# Fitting a Nanobody Around a Tryptophan

A tryptophan on a helix dominates this site on the target, a GPI inositol-deacylase PGAP1-like alpha/beta domain-containing protein from Chloracidobacterium. The binder is a 121-residue nanobody.

Target sequence: MPSPIVIIAGHFLEWRAYAPLAQRLRAAPFRRRVWIAPIEPYHWWQSSGANFRPVIDVMAACIERVADETGETVTVIGHSAGGRLARKFLGEDDYCGRRYAGHRFVNTLACLGTPHHSWAAASSVSTRWANEHYPGAFFAPKIRYVSVTSRYIKGDRQGTLAERAAYAMYESLLAAPGDVWGDGIVPEPCMTLDGAEVIQLEGVYHLPVPLTTWYDAPQILPQWAANI

Starting nanobody: EVQLVESGGGLVKPGGSLRLSCAASGFTIRDASSAWFRQAPGKEREFVSAIDSYGRTGYVDSVKGRFTISRDNAKNSLYLQMNSLRAEDTAVYYCAAVVFDEARLLIAFYWGQGTLVTVSS

Co-folded model of the target and the binder:
């Protein structure tokens, strides 16, 4: 029986936005046991700069409870910033007064559109901390790392409104011209993690919003979720 | 153009009250997750209170029972009612909001310029 899944929301997305993904993973053909960590927008507001404990503590409590109730290690699906924060949870170093050692509870970390890197001089404190303390697939092979990425739109400074918006987002993360492919928010190079398996999708937008294709779409889900 | 403009700061004695206002333009406050932050001299900016689009509220422990966040959708404004003020509440108070920008398909963050609250005898 496949391991239980815990889904971790991205920055300022609340857990209810992930209900469709959870429902489809529970249904045939996947038939997975799925929980969503109950992260709310105010947990993100209470987080600041270097301190994301208000969010990480919620995911830790959820993962630990699921592991305890099932007697199994879990598969973590981290969306966007949720994937990067999960890397902090896995480690043993003191993070803002707490040592999570989450690697004891996790067998797989699958990151959906996670910005693992920023090449900007103003790299976020959170991104730098995670990469300095736990570079790459730090707990491999004990923990299987999967980076799920997508080529949704190429940034174009002279293009449509969407292409120009993508260009600006990619440029800010790369500290370089944004005429590259990405998921609409995160440029492809920022989503790589050394030592992780890569599943590159096409046409999948970063956010689960109306009128876009997201990771939960019936034609997309089998491409990445079948082997986790 | 999105703007957040704070007002209502000033000098108040310990035990007094102030009501801060944050007028939003360029987006609908009802649809946003909004917050108040404060920054005392020589300290990092810290979370004070938040209200989400469903009206759910949260507070840092040091202000619970004394401060109340609210919004007025008709005036497109966010408020912070501060009662039983203490010297340690002295800070510049900032309004912030997070909004989904449908035109750009992204989550956008906005900050106000701040309003000074001084609590002194």
């Amino acid at each position: 029986m496949p391991s239980p899944i815990v889904i971790i929301a991205g920055h300022f997305l609340e857990w209810r936005a992930y209900a469709p993904l959870a429902q489809r993973l529970r249904a045939a053909p996947f038939r997975r046991r799925v929980w969503i960590a109950p992260i709310e927008p105010y947990h993100w507001w209470q987080s600041s700069g270097a301190n994301f404990r208000p969010v990480i503590d919620v995911m830790a409590a959820c993962i630990e409870r699921v592991a305890d109730e099932t007697g199994e290690t879990v598969t973590v699906i981290g969306h966007s910033a949720g994937g990067r924060l999960a890397r902090k949870f896995l480690g043993e170093d003191d993070y803002c007064g707490r040592r999570y050692a989450g690697h004891r509870f996790v067998n797989t970390l699958a990151c959906l559109g996670t910005p693992h890197h920023s090449w900007a001089a103003a790299s976020s404190v959170s991104t730098r901390w995670a990469n300095e303390h736990y570079p790459g697939a730090f707990f491999a092979p004990k923990i299987r790392y999967v980076s799920v990425t997508s080529r949704y739109i190429k940034g174009d400074r002279q293009g449509t409104l969407a292409e120009r918006a993508a260009y600006a987002m990619y440029e800010s993360l790369l500290a370089a011209p944004g005429d590259v492919w990405g998921d609409g928010i995160v440029p492809e190079p920022c989503m790589t993690l050394d030592g992780a398996e890569v599943i590159q999708l096409e046409g999948v937008y970063h956010l689960p919003v109306p009128l876009t294709t997201w990771y939960d779409a019936p034609q997309i889900l089998p491409q990445w979720a079948a082997n986790i | 153009e999105v703007q957040l403009v704070e007002s209502g700061g000033g000098l108040v004695k310990p035990g007094g009250s102030l009501r801060l206002s944050c007028a939003a333009s360029g987006f609908t406050i009802r649809d946003a997750s909004s917050a108040w932050f404060r920054q005392a001299p020589g300290k990092e900016r810290e979370f004070v209170s938040a209200i989400d689009s469903y009206g759910r509220t949260g507070y840092v422990d040091s202000v619970k029972g004394r401060f109340t966040i609210s919004r007025d959708n008709a005036k497109n404004s966010l408020y912070l009612q501060m009662n039983s003020l203490r010297a340690e509440d002295t800070a510049v108070y900032y309004c912030a909001a997070v909004v989904f920008d449908e035109a750009r398909l992204l989550i956008a963050f906005y900050w106000g310029q701040g309003t000074l609250v001084t609590v002194s005898s």

Numbering runs sequentially along each chain, without an antibody scheme. The tryptophan, target W45, meets the nanobody's framework and all three binding loops, CDR1 to CDR3. All structures and outcomes here come from computational predictions assessed at the interface, and none is measured. Each variant is made from, and compared with, the current lead, initially the starting nanobody.

## S34→V

Problem: Binder S34, in CDR1, only grazes target W45. Is S34→V a favourable change?

Solution: No, it is predicted to be unfavourable, and the nanobody can no longer be placed with confidence. Branched valine may disturb the neighbours that hold target W45.

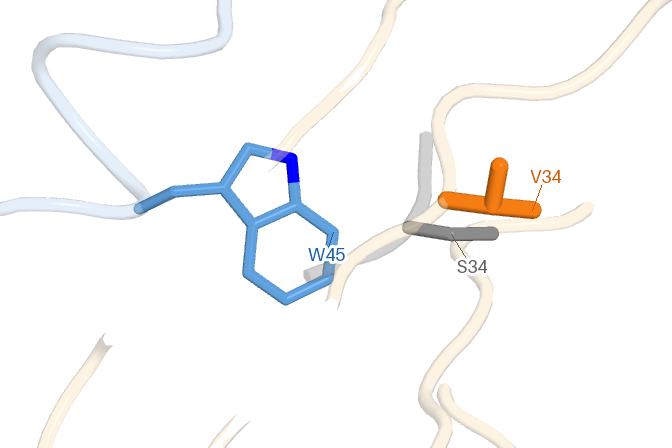
S34→V beside target W45, with the old side chain gray, the new one orange and the target blue. Dashes in these pictures mark polar contacts in a single prediction; the description keeps to bonds found in a majority of the models.

## R56→S

Problem: Binder R56, in CDR2, forms a salt bridge with target E40 but lies near positively charged target R16. Before R56→S goes on the order sheet, does it hurt binding?

Solution: No, it is predicted to help greatly, and this variant becomes the current lead. Serine rests against target E40 and Y42, and binder D52 gains a hydrogen bond to the target Y42 backbone. Shedding repulsion and bulk probably outweighs losing the salt bridge.

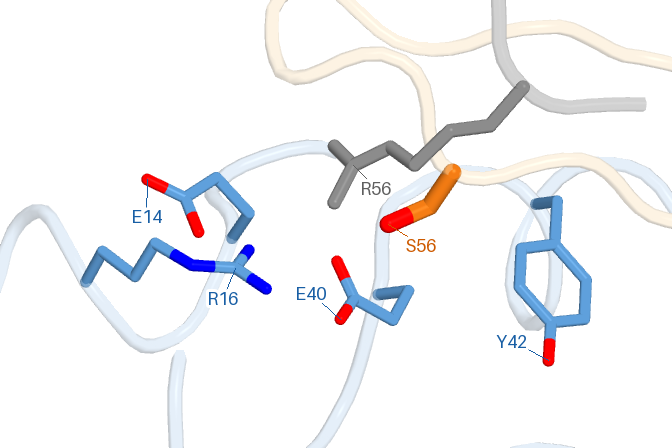
R56→S with target E14, R16, E40 and Y42.

## D52→N

Problem: Binder D52, in CDR2, contacts target P41 and makes that backbone bond, despite the nearby negative charge of target E40. Would you expect D52→N to destabilise the complex?

Solution: Yes, the modelled complex is strongly destabilised. Asparagine keeps target P41 and hydrogen-bonds to E40, but loses the backbone bond. Binder F47 and W111 gain contacts with target Y42 and W45 respectively, while binder A50 leaves W45. The backbone bond may matter more than relieving repulsion.

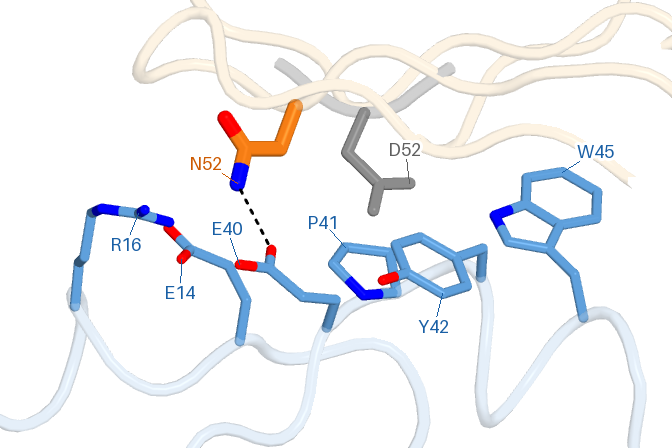
D52→N with target E40, P41, Y42 and W45.

## S34→E

Problem: Binder S34 sits at the fringe of target W45. Does S34→E hurt or help?

Solution: It hurts predicted binding badly. Glutamate still hardly reaches W45, and binder D52 loses its bond to target Y42. Since valine also fares worse, this position may need a small side chain.

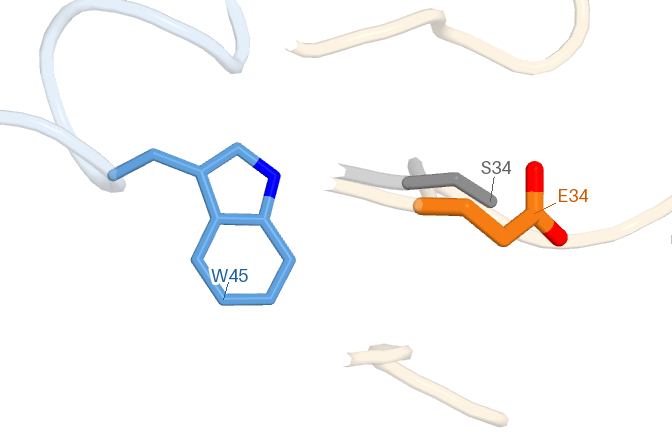
S34→E beside target W45.

## L106→G

Problem: Binder L106, in CDR3, lies against target M169. Is L106→G harmful or helpful?

Solution: Harmful, according to the prediction. Glycine only brushes target Y205 and L207. Removing the side chain probably sacrifices hydrophobic packing and loosens the loop.

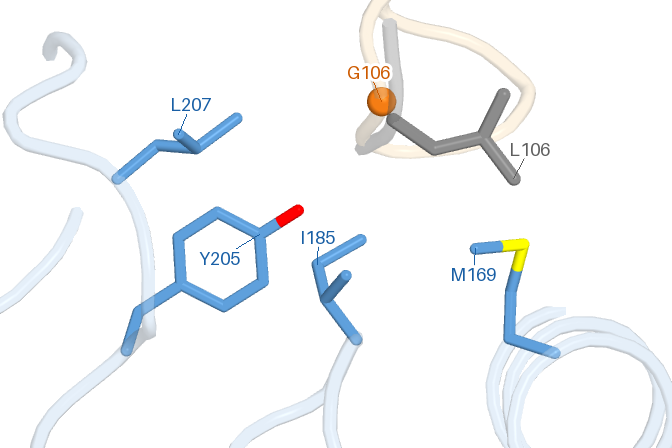
L106→G with target M169, I185, Y205 and L207.

## A97→L

Problem: Binder A97, in CDR3, has marginal contact with target W45. Does A97→L favour binding or disfavour it?

Solution: It is predicted to disfavour it. Leucine's contact is equally marginal, so the contacts do not explain the decline.

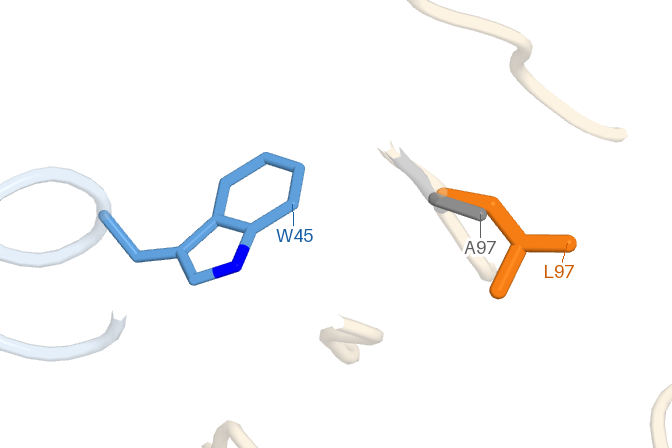
A97→L beside target W45.

## D52→S

Problem: Binder D52 touches target P41 and bonds to the Y42 backbone, close to acidic E40. Is D52→S a favourable change?

Solution: No, the computed effect is unfavourable. Serine retains only the contact with target P41. Like asparagine, it removes the repulsion but forfeits the backbone bond, which is the likely cost.

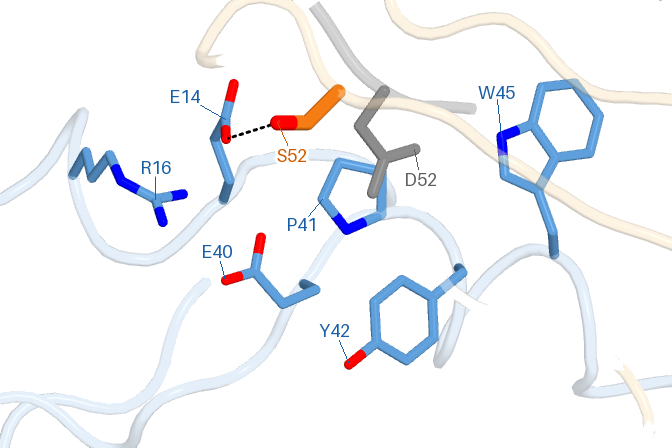
D52→S with target E40, P41, Y42 and W45.

## L105→V

Problem: Binder L105, in CDR3, leans on target Y205 and makes a backbone hydrogen bond to it. Before we order L105→V, does it hurt binding?

Solution: Yes, predicted binding suffers severely, and no reliable binding arrangement emerges. Shorter and branched nearer the backbone, valine may be unable to support both interactions.

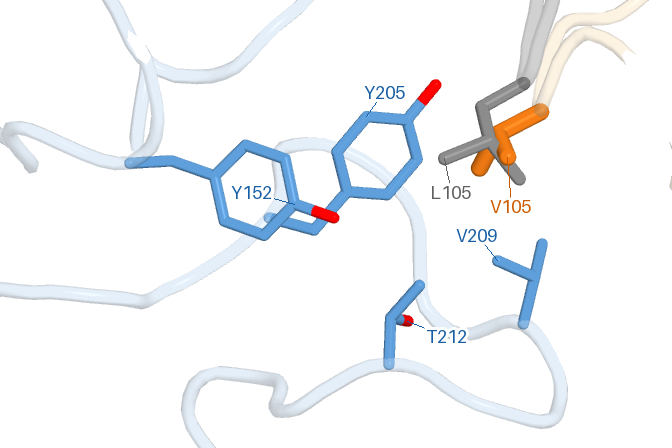
L105→V with target Y152, Y205, V209 and T212.

## Y54→T

Problem: Binder Y54, in CDR2, lies against target E14 and R16. Would you expect Y54→T to destabilise the complex?

Solution: Yes, a large loss of stability is predicted. Threonine keeps target R16 but loses E14, and binder D52 loses its bond to target Y42. The broad aromatic ring plausibly helps seat the loop.

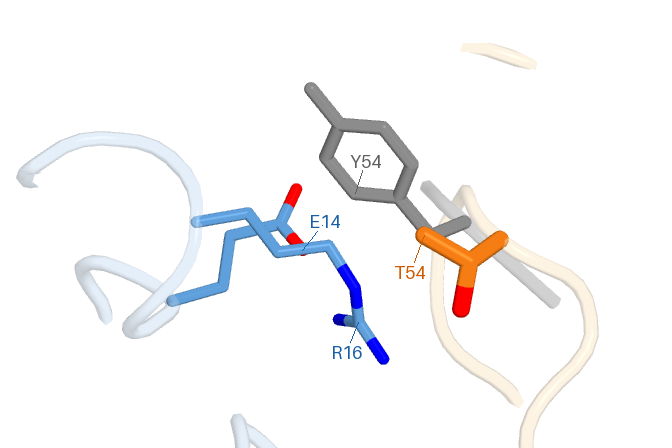
Y54→T with target E14 and R16.

## S33→F

Problem: Binder S33, in CDR1, nestles against target P41 and hydrogen-bonds to target W45. Does S33→F hurt or help?

Solution: It hurts greatly in the model, leaving the nanobody's placement uncertain. Phenylalanine lacks serine's hydroxyl and is probably too large for the space.

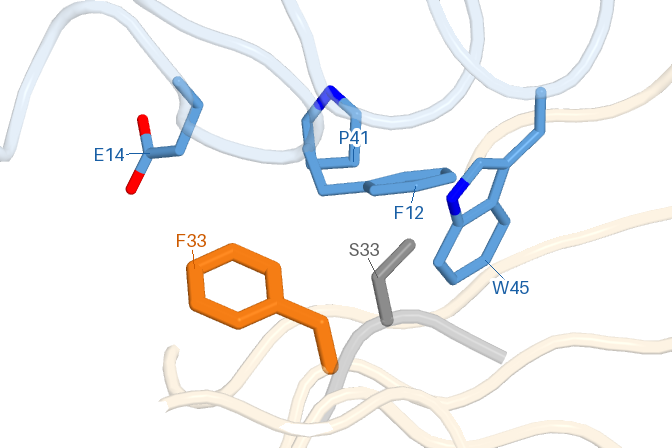
S33→F with target F12, E14, P41 and W45.

## S33→D

Problem: Consider the same binder serine, with its contacts to target P41 and W45. Is S33→D harmful or helpful?

Solution: Very harmful, the prediction suggests, again with no trustworthy placement. Aspartate can accept hydrogen bonds, but burying its charge beside these rings is probably costly.

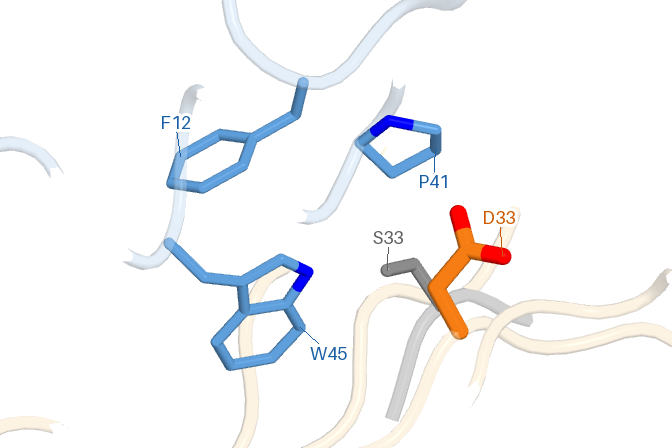
S33→D with target F12, P41 and W45.

## T57→Y

Problem: Binder T57, in CDR2, only skims target Y42. Does T57→Y favour binding or disfavour it?

Solution: It favours predicted binding, and joins R56→S in the current lead. Tyrosine also just skims Y42, while binder D52 now lies near the like charge of target E14. These contacts do not account for the gain.

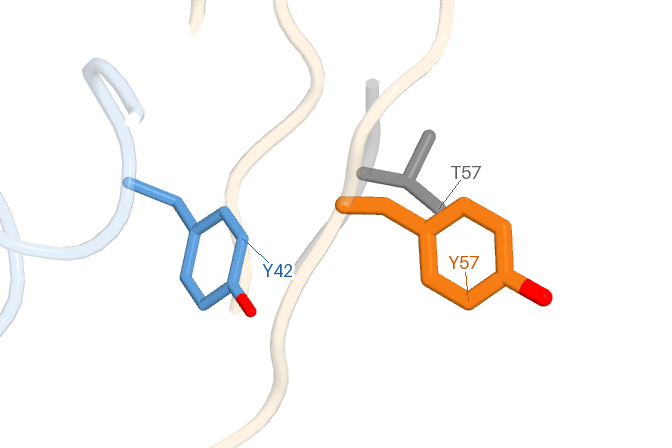
T57→Y beside target Y42.

## I107→L

Problem: Binder I107, in CDR3, contacts target L13. Is I107→L a favourable change?

Solution: Yes, it is computed to be favourable, and the current lead takes on this mutation too. Leucine reaches both target F12 and L13, binder L106 gains contact with target I185, and binder D52 is no longer close to target E14. Leucine's branching probably fits this hydrophobic patch better.

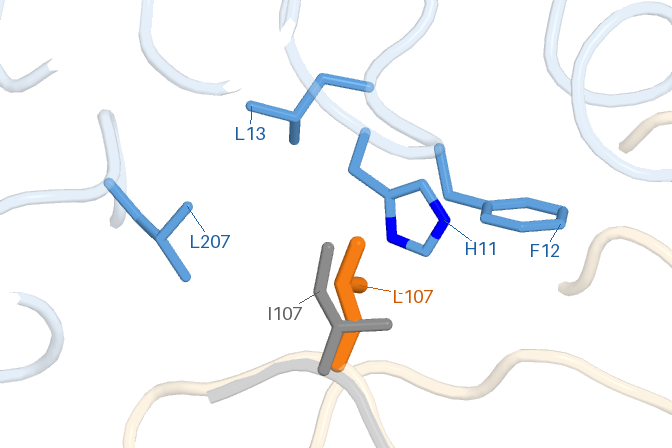
I107→L with target H11, F12, L13 and L207.

## D52→S alongside Y57 and L107

Problem: Binder D52 now presses against both target P41 and Y42, keeping its backbone bond and its proximity to E40. Before we order D52→S in this setting, does it hurt binding?

Solution: Yes, predicted binding suffers. Serine keeps only target P41, and binder S56 loses its packing against target E40 and Y42, although binder L106 regains target M169. Aspartate seems to organise this part of CDR2.

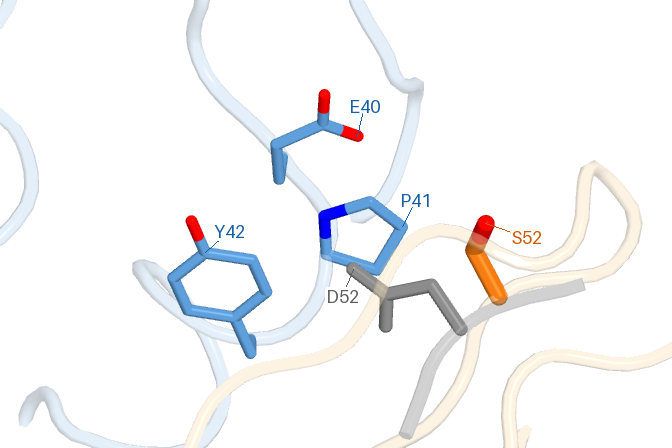
D52→S with target E40, P41 and Y42.

## S33→Y

Problem: Binder S33 touches target P41 and hydrogen-bonds to target W45. Would you expect S33→Y, which exchanges one hydroxyl-bearing residue for another, to destabilise the complex?

Solution: Yes, severe destabilisation is predicted, and the nanobody finds no dependable position. Together with phenylalanine and aspartate, tyrosine points to a need for something small and uncharged here.

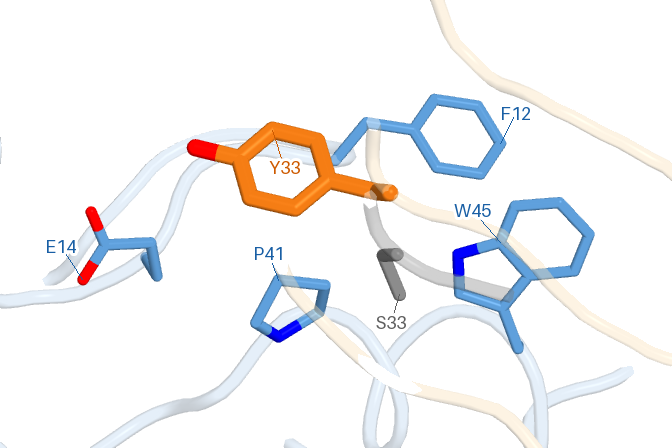
S33→Y with target F12, E14, P41 and W45.

## What this target wants from a binder

The best design overall carries R56→S, T57→Y and I107→L. It is predicted to bind far better than the start, with a confidently modelled interface.

Final nanobody: EVQLVESGGGLVKPGGSLRLSCAASGFTIRDASSAWFRQAPGKEREFVSAIDSYGSYGYVDSVKGRFTISRDNAKNSLYLQMNSLRAEDTAVYYCAAVVFDEARLLLAFYWGQGTLVTVSS

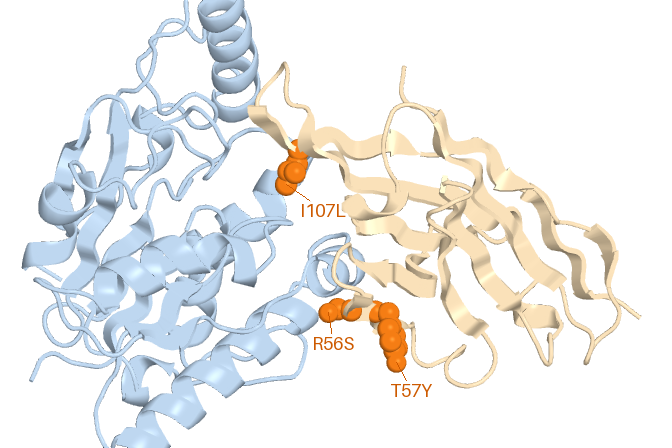
The whole final complex, with the target pale blue, the binder pale orange and the side chains from R56→S, T57→Y and I107→L as orange spheres.

The predictions favour enclosing target W45 with small binder residues (A35, A50 and A96), larger hydrophobic ones (F37, F47, V98 and F109) and a hydrogen bond from S33. In CDR2, they favour aspartate at 52 to bond to the target Y42 backbone, tyrosine at 54 against target E14 and R16, and a small, neutral serine at 56, which in the final model hydrogen-bonds to target E40. Tyrosine is also preferred at binder position 57, for unclear reasons. In CDR3, they favour leucines at 105, 106 and 107, meeting target Y205, I185 and the F12–L13 pair respectively.

The predictions argue against enlarging binder positions 33, 34 or 97, placing arginine at 56 near target R16, trimming binder Y54, L105 or L106, and trading the backbone bond made by binder D52 for relief from charge repulsion.